Substitutions in a minibinder against a bacterial GON domain-containing protein

The target was a bacterial GON domain-containing protein: MNYELEKKYHISYCGSYCHICDWHTGKIRKTFQLASDMIDNLALKKQIGNKLDIERFKEGLRNLANSSICPGCKAEAGVRKPDEDRCRIRQCCYNKNFDLCNECSDFPCETLKSNPGVIKFRCIENLQEIKQKGLREWIDRQWKNYVTEPIEQ

The starting minibinder was: VSFTLADFERFLRENADKFSADQQDLLRRLFRDYLRAADAAGGNKDARDRAFVDYETAATQAFYGSRAVREFLYEMKQ

Co-folded model of the target and the binder:
Amino acid sequence: MNYELEKKYHISYCGSYCHICDWHTGKIRKTFQLASDMIDNLALKKQIGNKLDIERFKEGLRNLANSSICPGCKAEAGVRKPDEDRCRIRQCCYNKNFDLCNECSDFPCETLKSNPGVIKFRCIENLQEIKQKGLREWIDRQWKNYVTEPIEQ
Amino acid sequence: VSFTLADFERFLRENADKFSADQQDLLRRLFRDYLRAADAAGGNKDARDRAFVDYETAATQAFYGSRAVREFLYEMKQ
Repeated sequence: MNYELEKKYHISYCGSYCHICDWHTGKIRKTFQLASDMIDNLALKKQIGNKLDIERFKEGLRNLANSSICPGCKAEAGVRKPDEDRCRIRQCCYNKNFDLCNECSDFPCETLKSNPGVIKFRCIENLQEIKQKGLREWIDRQWKNYVTEPIEQ
Repeated sequence: VSFTLADFERFLRENADKFSADQQDLLRRLFRDYLRAADAAGGNKDARDRAFVDYETAATQAFYGSRAVREFLYEMKQ
């Protein structure tokens, strides 16, 4: 495993991992493409009548199925101007030349603690585990979990 | 990361039953794009790493749910 490449490109500054992210792995786009295909093969007017604007709903599914690919937070670092980048955590780490927020003496700061996405994805806990157990052990555990996760059909 | 066309073709032969002809063509195109980008990077390590990450991203997203592709990408990172 190239651990330094994983740290540089696939672990977000705030502590999420791209290989288990539904936006990065293509799960979101695939899920909505499957839903769109299923609906095209169903007689929806017979099943649900006018309860749903079927054409607007199908358009929404197609938009999600063709949504922009998330290349990862670090693929976008330095591409956008600071005032155009909506992720303040990424801007902070980029400007300080950190790969991860746990490299900062203020970790975990109030910016991390108050961010809903950081809380939802347990990013602070991930960065604490990396600091305590080391980067290599943490990545190896993520890949064990990733490989053993059931493959969705 | 040092992967050859021969390594990739072996992967395709060993997993041919898991991919349609169109899927195999896409896998070949993505890997050849990677080889061109890596070759253009020359000795620049950051550019070579970026070429691999771009390939990994494209293959991961195009083949979501493929254990074979996931394991091949993991082996490339050894």

All structures and binding effects were computed with a model that scored the interface, and none was measured.

Step 1. Binder Glu56 went to Val and Gln61 to Lys. Glu56 had hydrogen-bonded to target His10 and His19, and Gln61 to the target backbone at His24 and Cys70. The pair was predicted to destabilize the complex, so the starting design remained the parent sequence. The pose shifted, those bonds disappeared, and Lys61 sat near target Arg29, so lost bonds and charge repulsion may both have contributed.

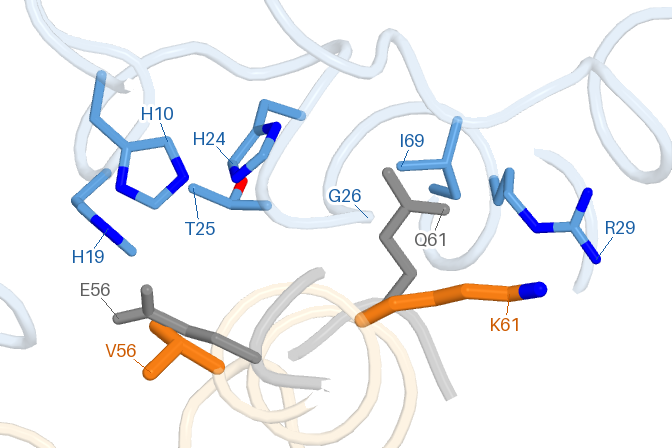
Glu56 to Val and Gln61 to Lys, with old side chains gray, new ones orange, and target residues, including His10, His19 and Arg29, blue. Throughout, dashed lines are the polar contacts of just the one model drawn; the text counts only contacts that most of the models share.

Step 2. Binder Glu56, which lay near the like charge of target Glu6, went to Arg. Lys77, which had salt-bridged to that glutamate and touched target Met1, His19 and Trp143, went to Gly. The score was essentially unchanged, and the parent sequence stayed. Gly77 made no steady contact, but Arg56 took over the salt bridge, perhaps offsetting the loss.

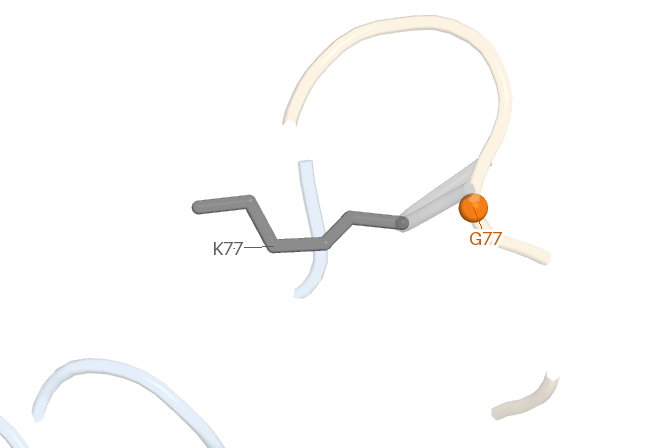
Lys77 to Gly, with the old binder laid onto the new pose and no target residue near enough to draw.

Step 3. Binder Thr57, resting on target His24, went to Asn, and Gln78, bonded to the backbone of target Met1, also went to Asn. This was a better predicted binder and became the parent sequence. From helix 3, Asn57 hydrogen-bonded to target His10 and His24, while Asn78 lay against target Asn2. An amide bridging the histidines was a plausible source of the gain, although neither substitution was tested alone.

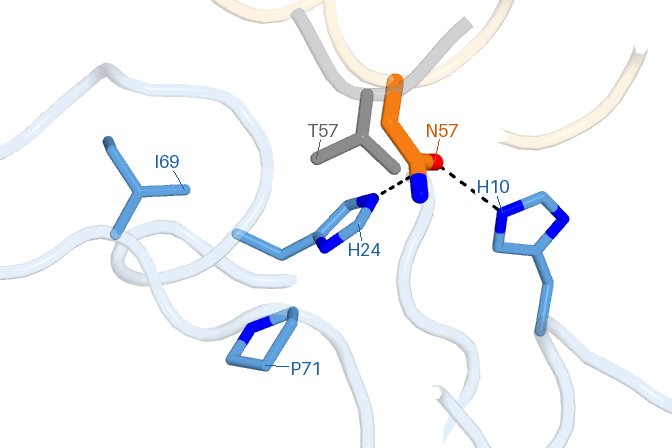
Thr57 to Asn, with target His10, His24, Ile69 and Pro71.

Step 4. Binder Val53 went to Trp and Arg70 to Asn. The valine had touched target Leu5 and Tyr9, and the arginine, on helix 4, target Trp143 and Tyr146. The variant was far inferior by the score and was dropped. Trp53 left Leu5 for target His10 and Ala75, and Asn70 traded the aromatic rings for target Val147. Excess bulk at 53 or insufficient reach at 70 could have been responsible.

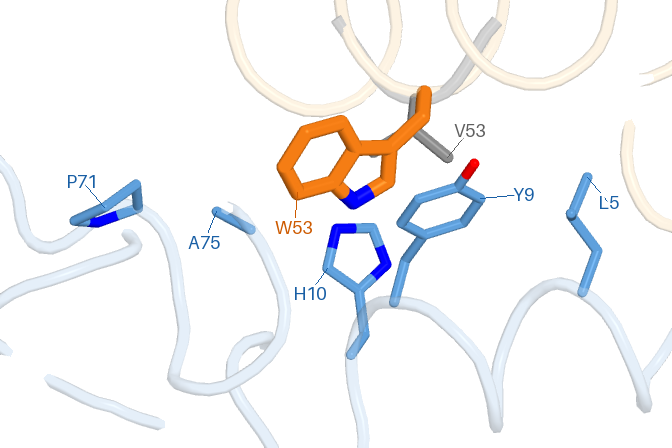
Val53 to Trp, with target Leu5, Tyr9, His10 and Ala75.

Step 5. Binder Asn57, the bridge between the target histidines, went to Arg, and Gly65, a loop residue grazing target Ile151, went to Gln. Together they were predicted to destabilize the complex greatly and were discarded. Arg57 lay on target His24 without either hydrogen bond, and Gln65 added little contact. This supported a role for the bridge, though replacing glycine may also have strained the loop.

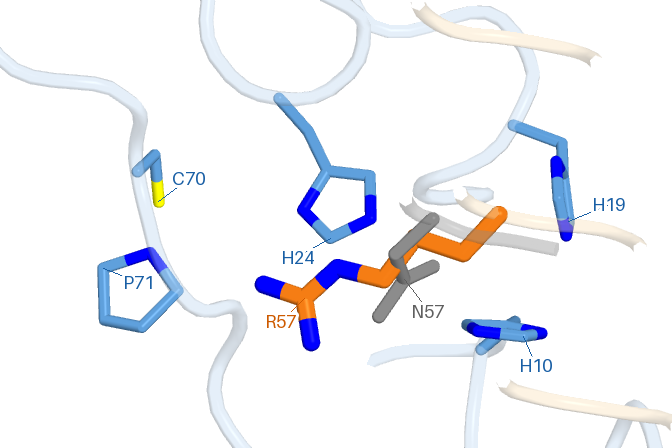
Asn57 to Arg, with target His10, His19 and His24.

Step 6. Binder Val53, against target Leu5 and Tyr9, went to Leu, and Glu56, against target His10 and His19, went to Gln. Predicted binding was about the same, and the parent sequence was retained. Leu53 kept the valine's partners, while Gln56 hydrogen-bonded to target Glu6 and both histidines. Any relief from repulsion may have been cancelled as binder Asp46 lost its salt bridge to target Lys8.

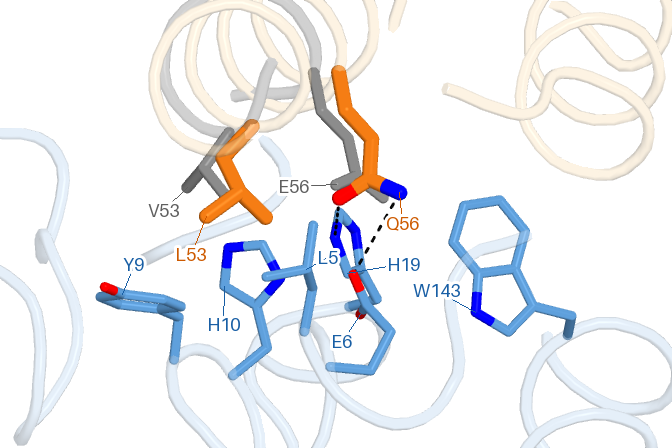
Val53 to Leu and Glu56 to Gln, with target Leu5, Glu6, Tyr9, His10 and His19.

Step 7. Binder Arg50 and Arg70 each went to Lys. The first had leaned on target Tyr9, the second on target Trp143 and Tyr146. The result was a poorer predicted binder and was not kept. Lys50 only brushed Tyr9, and Lys70 left Trp143 for the backbone of Tyr146 and for target Val147 and Ile151. Since charge was preserved, arginine's flat guanidinium group may have mattered against these rings.

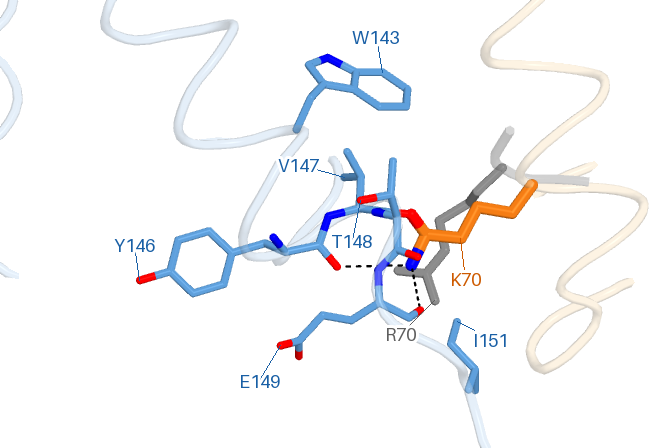
Arg70 to Lys, with target Trp143, Tyr146, Val147 and Ile151.

Step 8. Binder Asp49, touching target Leu5, went to Leu, and Tyr64 went to Glu. From its loop, the tyrosine had covered target Thr25, Gly26, Lys27, Lys30 and Ile151. The variant was rejected as far inferior by the score. It could not be placed reliably on the target, so its contacts were unknown, but losing the broad aromatic surface seemed a likely cause.

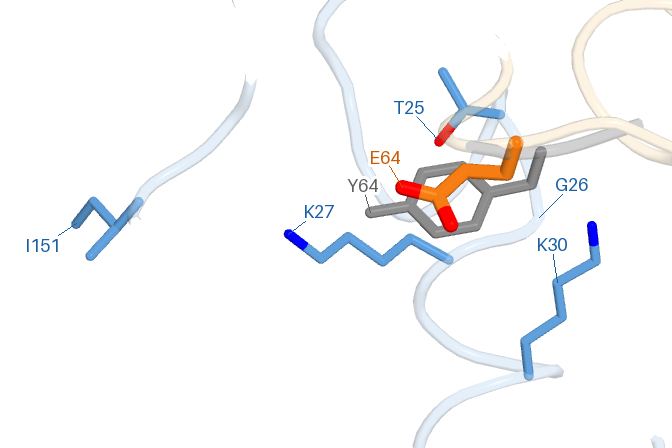
Tyr64 to Glu, with target Thr25, Gly26, Lys27, Lys30 and Ile151.

Step 9. Binder Glu56, hydrogen-bonded to target His19, went to Ile, and Arg70, lying across target Trp143 and Tyr146, went to Lys. These substitutions were predicted to destabilize the complex and were set aside. Both new side chains made only glancing contact with the old partners, suggesting a looser fit along both helices.

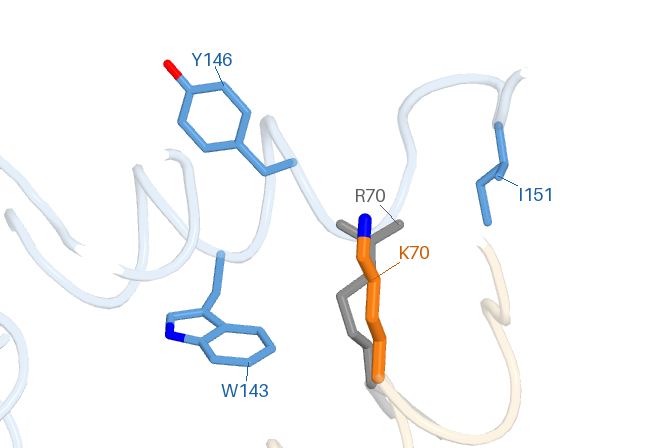
Arg70 to Lys, with target Trp143, Tyr146 and Ile151.

Step 10. On binder helix 4, Arg67 went to Trp and Arg70 to Glu. Arg67 had scarcely reached target Thr148, whereas Arg70 had rested on target Trp143 and Tyr146. This was a much poorer predicted binder, and the parent sequence stood. No dependable binding arrangement emerged. Losing Arg70's packing, reversing its charge or adding a bulky neighbor could each have unseated the helix.

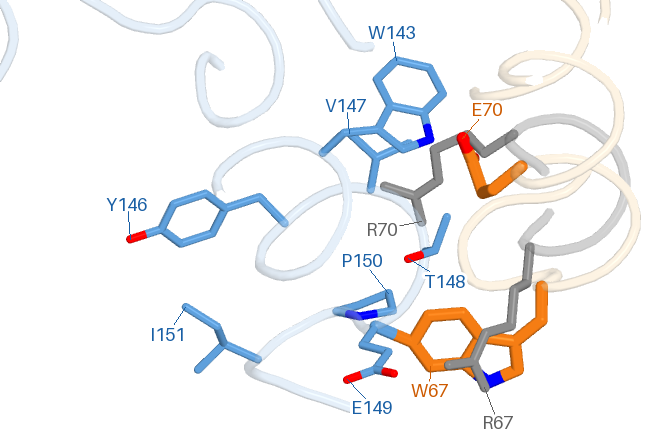
Arg67 to Trp and Arg70 to Glu, with target Trp143 and Tyr146 through Ile151.

Step 11. Binder Arg50, beside target Tyr9, went to Tyr, and Tyr74 went to Phe. Tyr74 had contacted target Met1 and Trp143 and hydrogen-bonded to target Asp140. The pair was inferior by the score and went no further. Tyr50 still met Tyr9, but Phe74 kept only Trp143, hinting that the hydroxyl had helped to seat the ring.

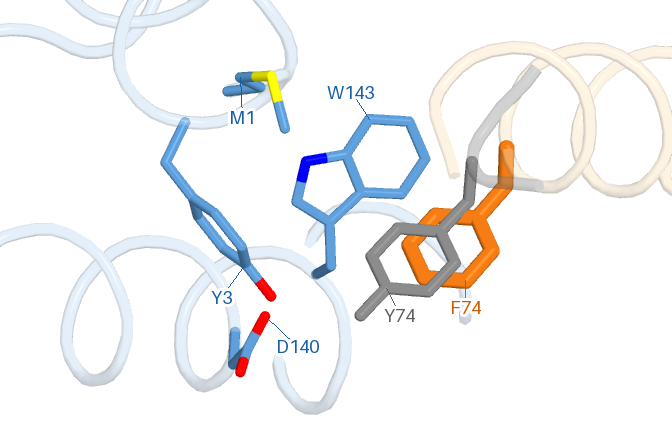
Tyr74 to Phe, with target Met1, Tyr3, Asp140 and Trp143.

Step 12. Binder Tyr74, the partner of target Asp140, again went to Phe, while Arg67, at the edge of target Thr148, went to His. The variant was a poorer predicted binder and was dropped. His67 reached target Glu149, and Phe74 touched target Asp140 and Trp143 but lost the hydrogen bond and target Met1. Two setbacks sharing Phe74 implicated the missing hydroxyl without isolating it.

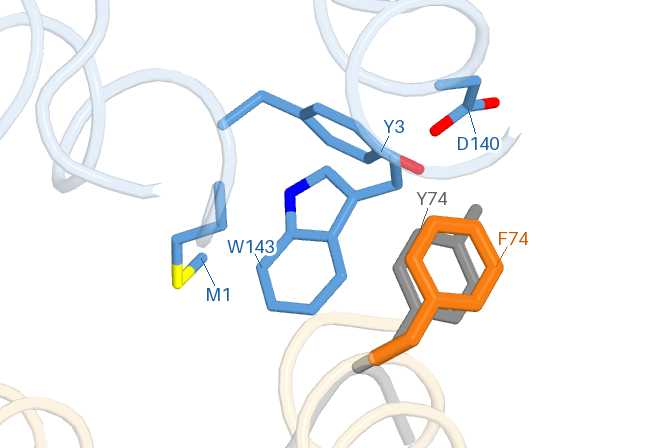
Tyr74 to Phe, near target Met1, Asp140 and Trp143.

Step 13. Binder Glu56, against target His10 and His19, went to Ile, and Asn78, against target Asn2, went back to Gln. The combination was predicted to destabilize the complex and was not carried forward. Ile56 merely skimmed the histidines, and Gln78 found no steady partner. Those losses apparently outweighed the bonds that binder Lys77 gained to target Glu6 and His19.

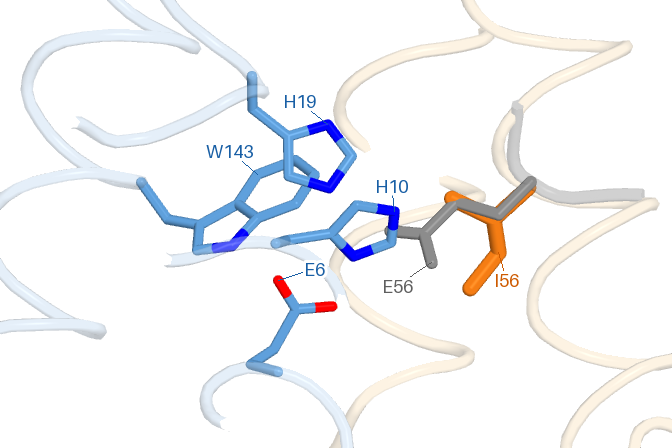
Glu56 to Ile, with target Glu6, His10, His19 and Trp143.

Step 14. Binder Val1 went to Gln, and Asp22, on helix 2, went to Glu. Neither had touched the target consistently. The variant was superior by the score and became the parent sequence. Gln1 met target Asn2, while Glu22 still had no partner. Binder Lys77 regained its salt bridge to target Glu6, and binder Arg70 bonded to the backbone of target Glu149, although Tyr74 lost its bond to target Asp140. The gain may have been indirect, and it showed that this last bond was dispensable here.

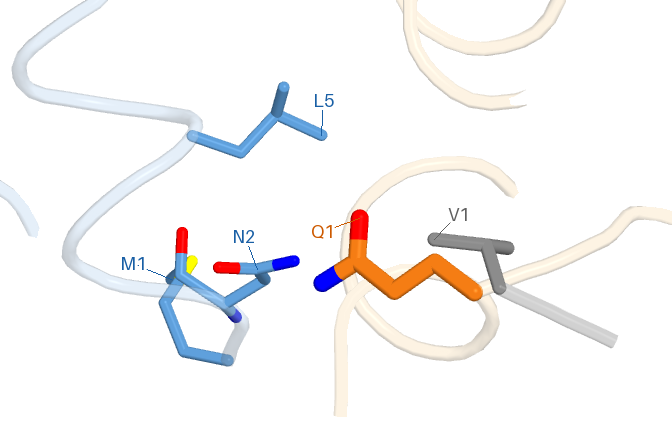
Val1 to Gln, with target Met1, Asn2 and Leu5.

Step 15. Binder Phe52, by then without steady target contact, went to Asn, and Glu56, bonded to target His19 and close to target Glu6, went to Ile. The pair was predicted to stabilize the complex and entered the parent sequence. In a shifted pose, Ile56 settled against target His10 and Asn52 grazed target Leu5, while binder Tyr64 and Arg67 reached target Tyr146 and Val147, respectively. Ile56 had appeared in two inferior variants, so context evidently mattered. Perhaps the smaller residue at 52 let it pack while avoiding the acid's repulsion.

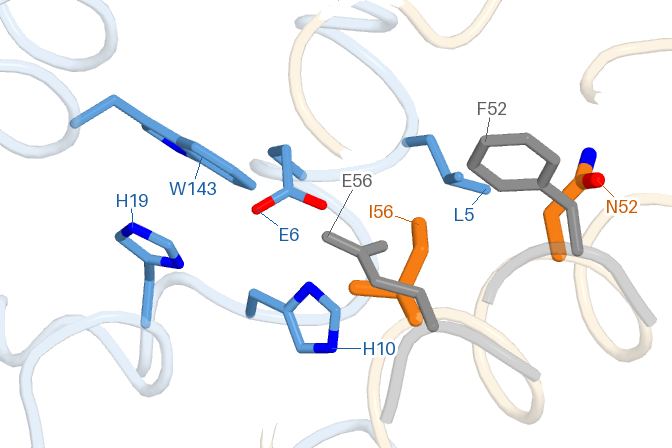
Phe52 to Asn and Glu56 to Ile, with target Leu5, Glu6, His10 and His19.

Step 16. Binder Arg50, touching target Tyr9 and the backbone of Ala75, went to Ile. Tyr64, spread over the target patch around Thr25, Lys30 and Tyr146, went to Asp. This much poorer predicted binder was discarded. As in step 8, an acid at 64 came with no trustworthy placement, suggesting that nearby target lysines could not compensate for the missing ring.

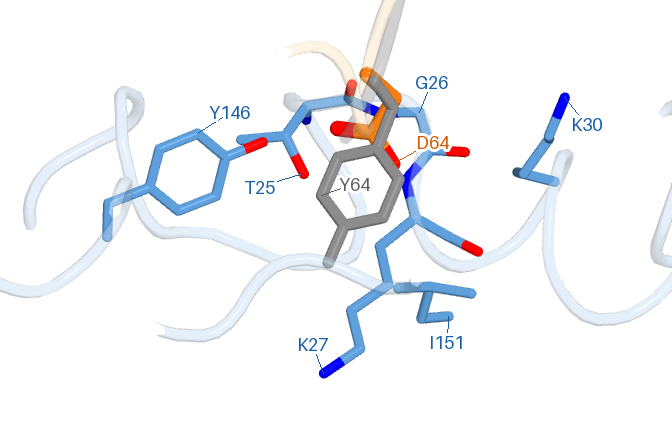
Tyr64 to Asp, laid onto the earlier design's pose, with target Thr25, Lys27, Lys30 and Tyr146.

Step 17. Binder Arg70, now on target Tyr146 and Val147, went to Glu, and Asn78, on target Asn2, went to Phe. The result was far inferior by the score and was rejected. Glu70 hydrogen-bonded to target His19 and Thr148, and Phe78 nestled among target Tyr3, Glu6, Ile139 and Trp143. However, binder Tyr64, Arg67 and Leu73 lost target Tyr146, Val147 and Trp143, respectively, so the new contacts probably displaced more useful ones.

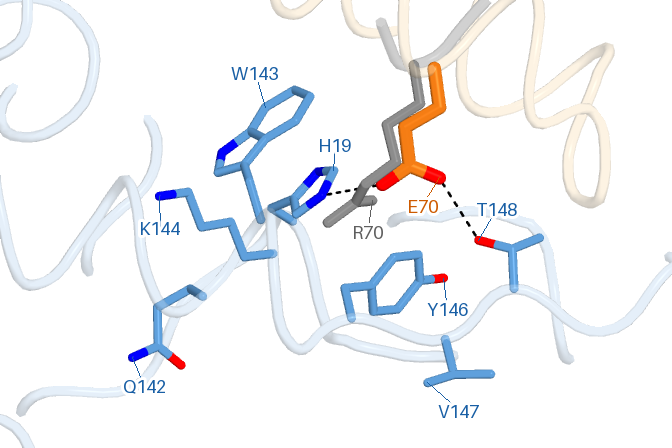
Arg70 to Glu, with target His19, Trp143, Tyr146 and Thr148.

The best design came from step 15 and was far superior to the start by the score, with a confidently predicted interface. It carried Val1 to Gln, Asp22 to Glu, Phe52 to Asn, Glu56 to Ile, Thr57 to Asn and Gln78 to Asn.

Its sequence was: QSFTLADFERFLRENADKFSAEQQDLLRRLFRDYLRAADAAGGNKDARDRANVDYINAATQAFYGSRAVREFLYEMKN

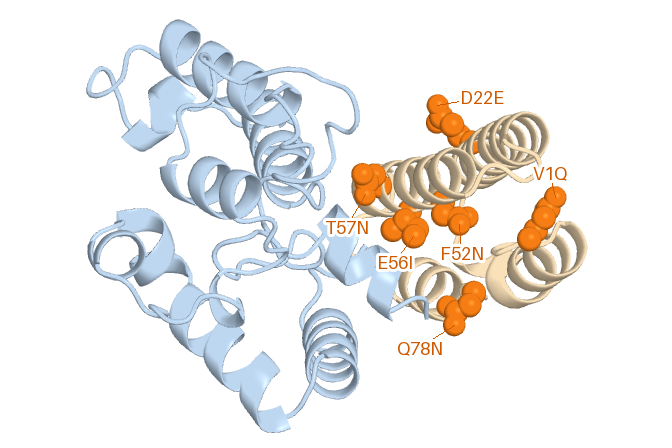
The final complex, with the target pale blue, the binder pale orange, and side chains differing from the start as orange spheres.

The predictions favored a binder whose helix 3 offered a modest aliphatic side chain at 53 to target Leu5 and Tyr9, an asparagine at 57 to target His10 and His24, and a glutamine at 61 to the neighboring target backbone. Position 56 accepted several chemistries, with isoleucine favored only in the later background that included Asn52. Beyond that helix, they favored Tyr64 across the target's Thr25 to Lys30 patch, Arg70 against target Tyr146, and Tyr74 beside target Asp140 and Trp143. Because substitutions came in pairs, each preference remained an inference, but the predictions argued against acids at 64 or 70, lysine or asparagine at 70, tryptophan at 53, arginine at 57, phenylalanine at 74, and replacing Arg50.